# A minibinder against a metallo-beta-lactamase domain protein

The binder covers a largely hydrophobic surface on a metallo-beta-lactamase domain-containing protein from Candidatus Desantisbacteria. Target helices supply aromatic and aliphatic side chains, and a neighboring loop adds leucine, proline and charged residues.

Target sequence: MTVKTVVVGELETNCYIIGDKENYAIIDPGADAKKIMMKMVKMVSGTSQSQTPFSKPVPIILTHAHPDHLGAAGEITGELKGQIYLHSLDSEWLKHIFGSLFPGLRNVEDNEIIKVGSIELRVIYTPGHTQGSICLYLEREGTLFSGDTLFAAGVGRTDLPGGDEESLRSSLKRLWTLPDSVKVYPGHGPQTTIKNEKGATGEIDGN

Starting minibinder, 76 residues: QSMGMRLYKILEKIYTRAPDYEGASSKPDLQYLEDEINALKKKVEAANIEESQRQFFLEEVEKLRQKLEALRKKFS

Initially, binder Met5 and Tyr8 in helix 1 cover target Pro67, Trp93, Ile97 and Phe98, while binder Tyr15 rests on target Leu160 and Pro161. Binder helix 3 contributes Gln53, Phe56 and Glu60.

All structures and binding changes here are computed, not measured. Each mutant is made from and compared with the baseline, the best design so far.

## Helix 1 across the hydrophobic patch

G4P gives a far better predicted binder and becomes the baseline. Near the start of helix 1, glycine only grazes target Ile97, whereas proline sits against Ile97 and Phe98. Binder Met5 also reaches target Leu70. Replacing flexible glycine may both steady the helix and cover more nonpolar surface.

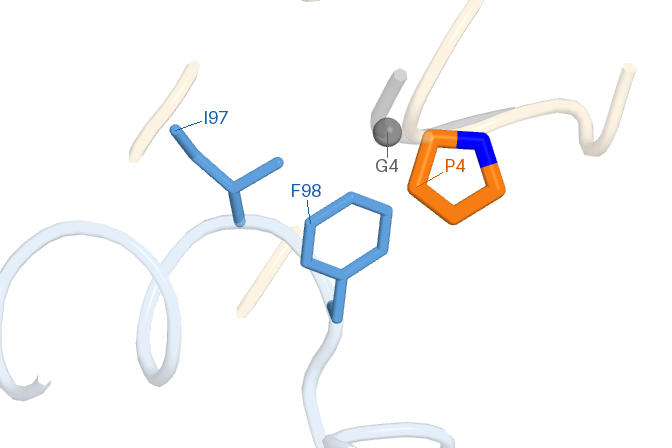
G4P beside target Ile97 and Phe98, with the old residue gray, the new one orange and the target's residues blue. The close-ups each come from a single predicted structure, whose polar contacts are dashed; only those that persist from model to model count as bonds in the text.

With P19R, the design is a better predicted binder, and the mutation is kept. Proline, farther along helix 1, scarcely meets target Arg157 and Asp159. Arginine brings a like charge near Arg157, which does not explain the gain. Changes elsewhere may contribute, including a new hydrogen bond from binder Tyr8 to target His66.

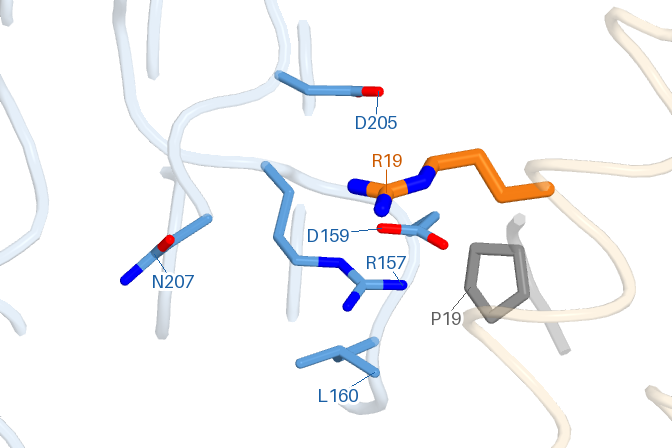
P19R with target Arg157, Asp159, Leu160, Asp205 and Asn207.

Y8W, A18V and E50K together make a better predicted binder, and all enter the baseline. Binder Trp8 gives up tyrosine's hydrogen bond but still touches target His66, Pro67, Trp93 and Phe98, and its larger ring extends to Leu160 and Pro161. Binder positions 18 (helix 1) and 50 (a loop) make no lasting target contact before or after. Tryptophan is thus the likeliest contributor, though its effect is not isolated.

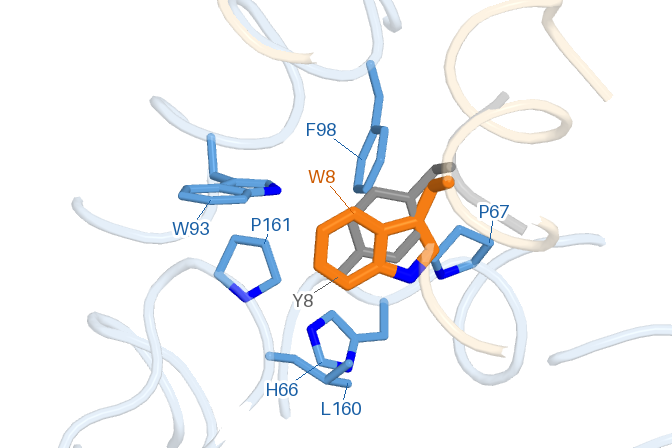
Y8W among target His66, Pro67, Trp93, Phe98, Leu160 and Pro161.

## Helix 3 beside target Ile97 and Pro161

The E60Y mutant is a poorer predicted binder. Glutamate and tyrosine both lie against target Pro161, so the ring finds no new partner in exchange for the lost charge. The hydrogen bond from binder Ser2 to the backbone of target Phe98 disappears, but the cause of the decline is unclear.

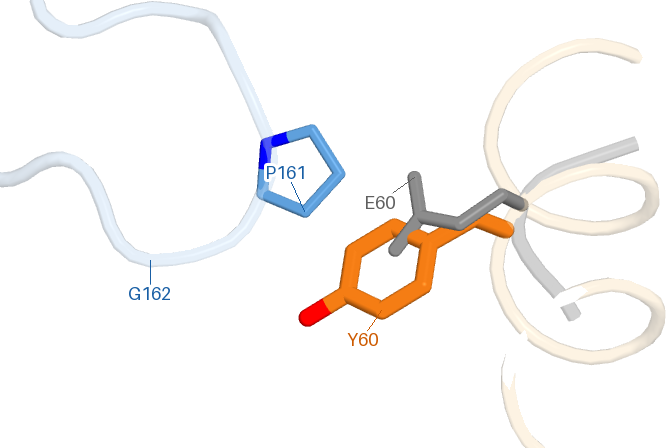
E60Y next to target Pro161 and Gly162.

F56W yields a comparable predicted binder, so Phe56 stays. Either ring meets target Trp93, Ile97 and Pro161, suggesting that phenylalanine already covers the available surface. Binder Ser2 loses its hydrogen bond here too, so that bond appears dispensable.

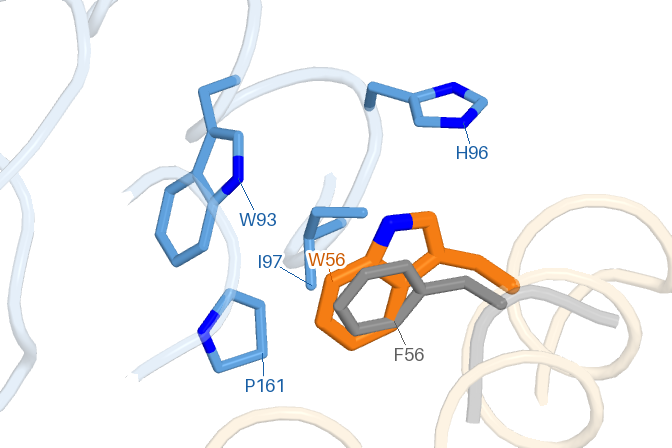
F56W with target Trp93, His96, Ile97 and Pro161.

After Q53S, the design is about as good a predicted binder, and the baseline keeps Gln53. Serine preserves glutamine's hydrogen bond to the backbone of target Ile97 and nestles against that residue, while binder Ser52 gains a bond to the backbone of target His96. A small hydroxyl can apparently stand in for the longer amide.

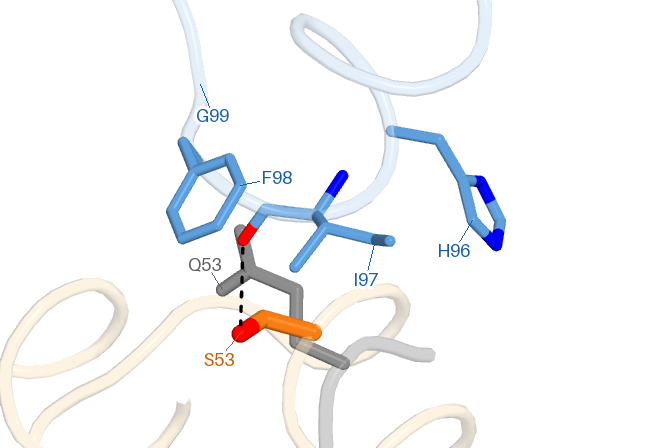
Q53S alongside target His96, Ile97, Phe98 and Gly99.

## Along helix 1

Combining E12Q, Y15W and T16E produces a far poorer predicted binder. In the baseline, binder Glu12 and Tyr15 lean on target Leu160, Tyr15 also covers target Pro161, and binder Thr16 hydrogen-bonds to target Arg157. The mutant cannot be placed reliably on the target, so its contacts are unknown, and this result alone singles out no mutation.

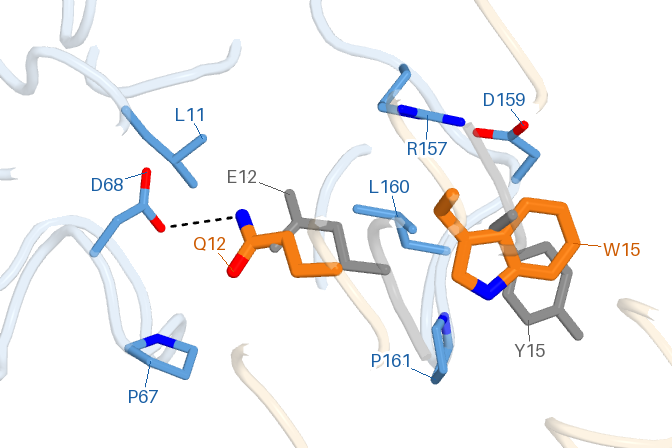
Y15W and E12Q with target Leu11, Pro67, Asp68, Arg157, Asp159, Leu160 and Pro161.

P4S leaves an essentially unchanged predicted binder and is not adopted. Serine touches target Phe98 as proline does. The earlier gain at this position may therefore owe more to replacing glycine with a compact side chain than to proline's ring itself.

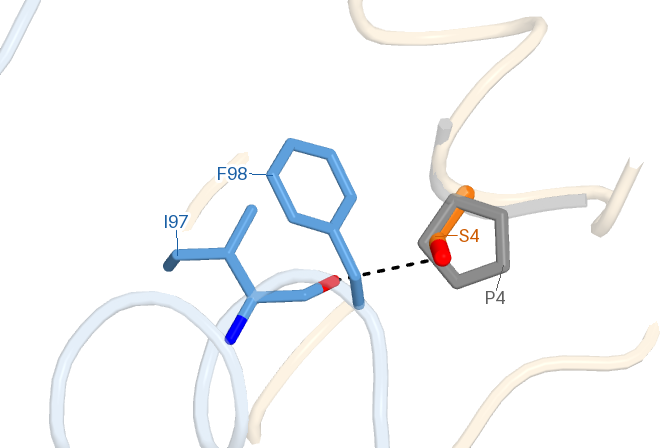
P4S beside target Ile97 and Phe98.

R19W makes a poorer predicted binder. It removes the like charge near target Arg157, but tryptophan only brushes Arg157 and Asp159. A bulky aromatic group may suit this charged edge less well than a flexible, easily hydrated arginine.

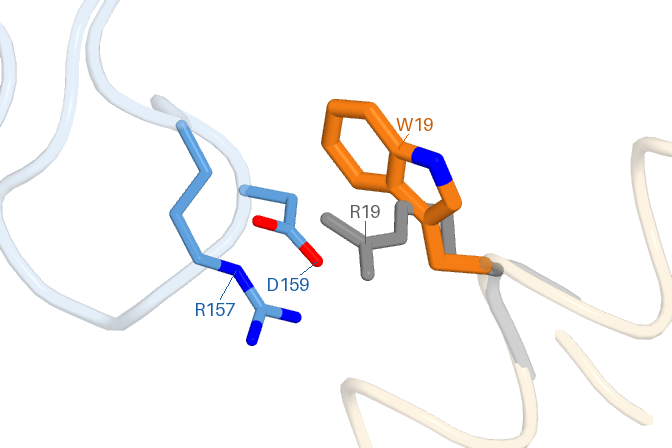
R19W near target Arg157 and Asp159.

The mutant carrying P4G, W8Y and R19P, all starting residues, is a far poorer predicted binder. Gly4 loses target Phe98, Tyr8 rests only on target Ile97 instead of spanning the patch, and Pro19 hardly reaches target Asp159. This agrees with the earlier gains without separating their contributions.

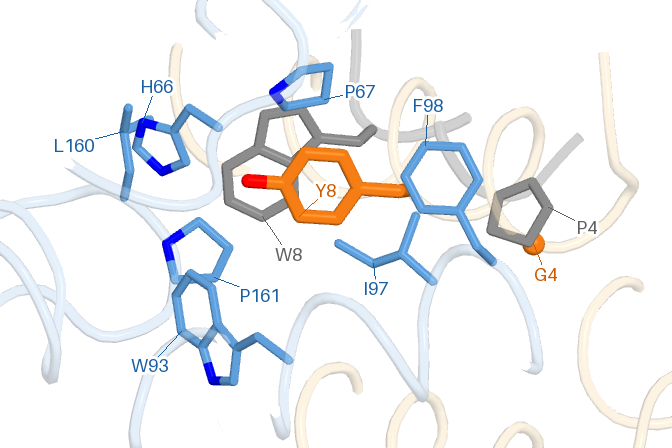
W8Y and P4G with target His66, Pro67, Trp93, Ile97, Phe98, Leu160 and Pro161.

## Around target Ile97 and Phe98

F57E, in helix 3, results in a far poorer predicted binder. Phenylalanine only skims target Ile97, and glutamate makes no lasting contact, so the interface explains little of the drop. The ring may help hold the binder's own helices together, a role that a charged side chain would fill badly.

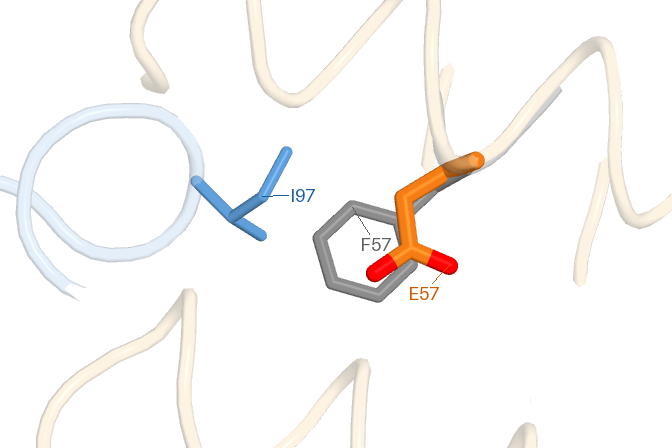
F57E with target Ile97.

Together, S2I, M5F and E12L give a far poorer predicted binder. In the binder's opening loop, Ile2 cannot make serine's side-chain hydrogen bond to the backbone of target Phe98. Binder Phe5 keeps methionine's target partners, Pro67, Leu70 and Phe98, and adds Leu101, while binder Leu12 still meets target Leu160. Binder Trp8, Leu11 and Phe56 all lose contacts, so the combination may disturb the surrounding fit.

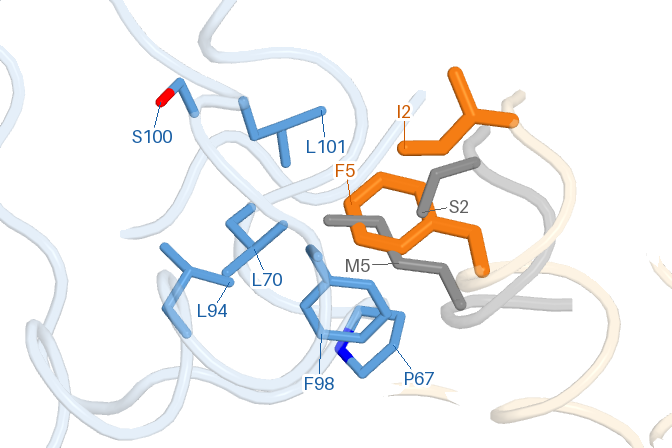
M5F and S2I with target Pro67, Leu70, Leu94, Phe98, Ser100 and Leu101.

## Helix 1 opposite target Arg157

The T16V mutant is a far poorer predicted binder. Valine is about threonine's size but has a methyl in place of the hydroxyl, and the hydrogen bond to target Arg157 gives way to a glancing contact. That points to the hydroxyl as the important feature.

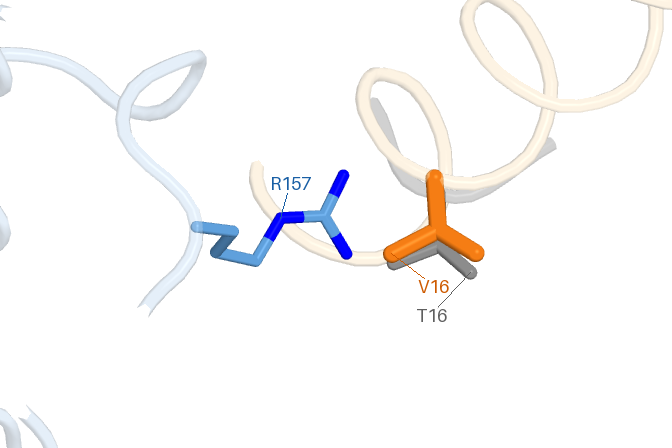
T16V opposite target Arg157.

T16E on its own also makes a far poorer predicted binder. Glutamate replaces the hydrogen bond with a salt bridge to target Arg157, so the contacts do not account for the loss. The site may need a short polar group more than an opposite charge. This mutation could also explain much of the decline seen when it accompanies E12Q and Y15W.

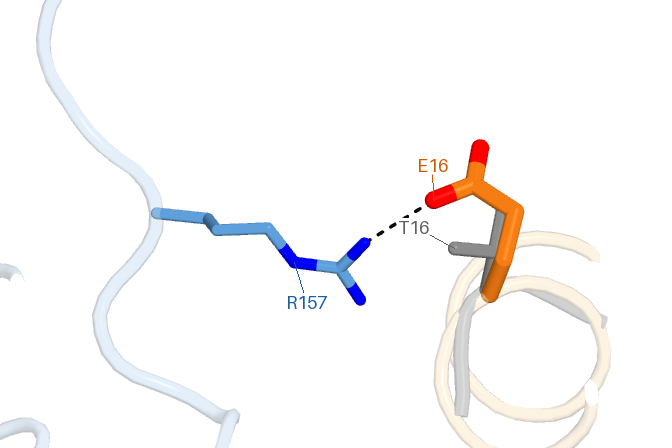
T16E opposite target Arg157.

## The target backbone from Lys95 to Gly99

With Q53D, the design is a far poorer predicted binder. The hydrogen bond from helix 3 to the backbone of target Ile97 is gone, leaving faint contact with Lys95, His96 and Gly99. Unlike glutamine or serine, charged aspartate has no side-chain hydrogen to donate, and backbone carbonyls at the end of this target helix may repel it.

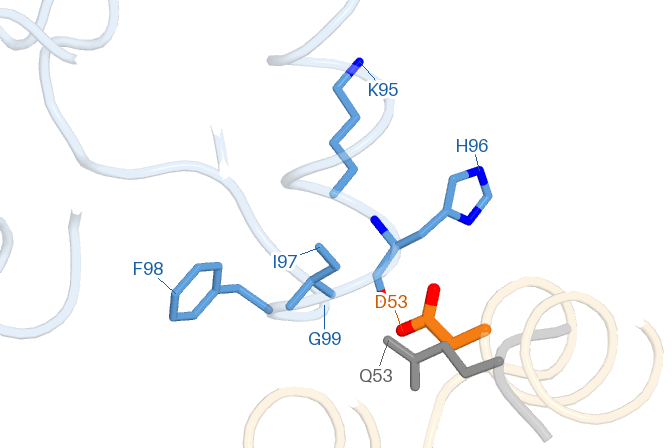
Q53D alongside target Lys95 through Gly99.

P4V, E12K and Q53H combine into a far poorer predicted binder. Binder Val4 loses target Phe98, while binder His53 keeps the bond to the backbone of target Ile97. Binder Lys12 stays on target Leu160 and adds a salt bridge to Asp205. The whole binder shifts, parting its Met5 from target Phe98 and its Trp8 from target Trp93. New charge pairing apparently fails to offset the lost packing, though no single mutation can be blamed.

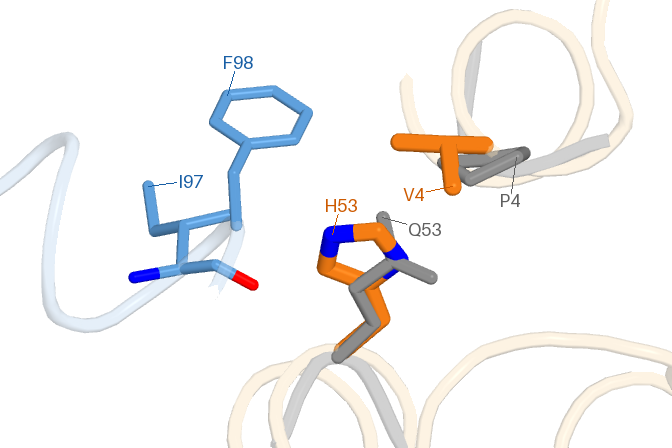
Q53H and P4V near target Ile97 and Phe98, with the old binder laid onto the new pose.

Q53N gives a poorer predicted binder. Asparagine retains the hydrogen bond to the backbone of target Ile97 and adds another to His96, while binder Phe56 loses target Trp93. That loss also occurs harmlessly with Q53S, so the contacts leave the result unexplained. The backbone bond alone does not seem sufficient.

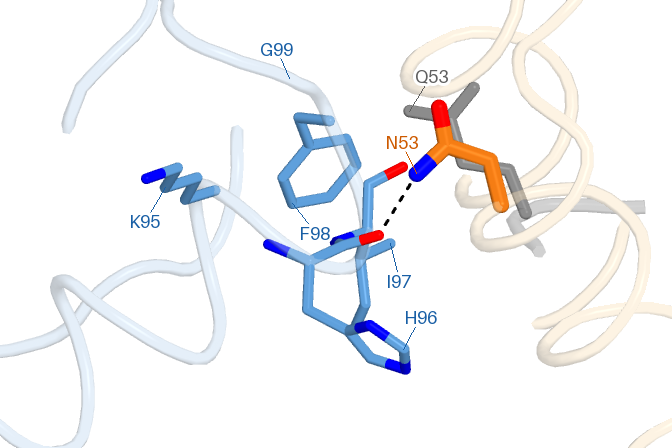
Q53N alongside target Lys95 through Gly99.

## The whole interface

The best design carries G4P, Y8W, A18V, P19R and E50K, and is a far better predicted binder than the starting design.

Final sequence: QSMPMRLWKILEKIYTRVRDYEGASSKPDLQYLEDEINALKKKVEAANIKESQRQFFLEEVEKLRQKLEALRKKFS

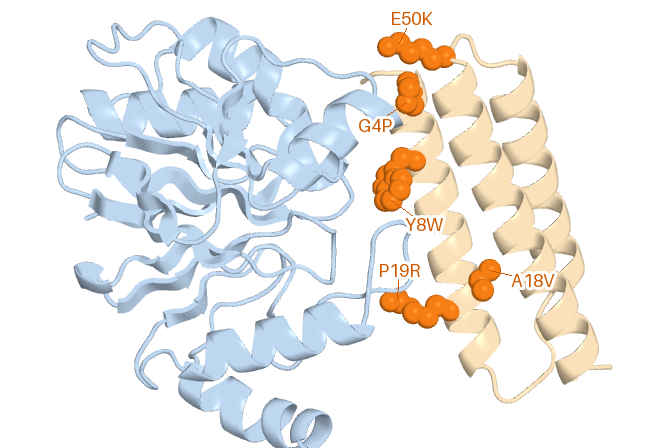
The final complex, with the target pale blue, the binder pale orange and side chains that differ from the start as orange spheres.

The predictions favor a nonpolar center, with binder Trp8 spanning the target from His66, Pro67, Trp93 and Phe98 to Leu160 and Pro161. Binder Met5, Leu11 and Tyr15 flank it, together with phenylalanine or tryptophan at position 56. At the edges, they favor proline or serine at binder position 4 against target Phe98, threonine at 16 for target Arg157, arginine at 19, and glutamine or serine at 53 for the backbone of target Ile97. Binder Phe57 and Glu60 are best retained.

In the binder, the predictions disfavor glycine at 4, valine or glutamate at 16, proline or tryptophan at 19, aspartate or asparagine at 53, glutamate at 57 and tyrosine at 60. Extra hydrophobic bulk or a new salt bridge at the rim does not by itself make a better predicted binder.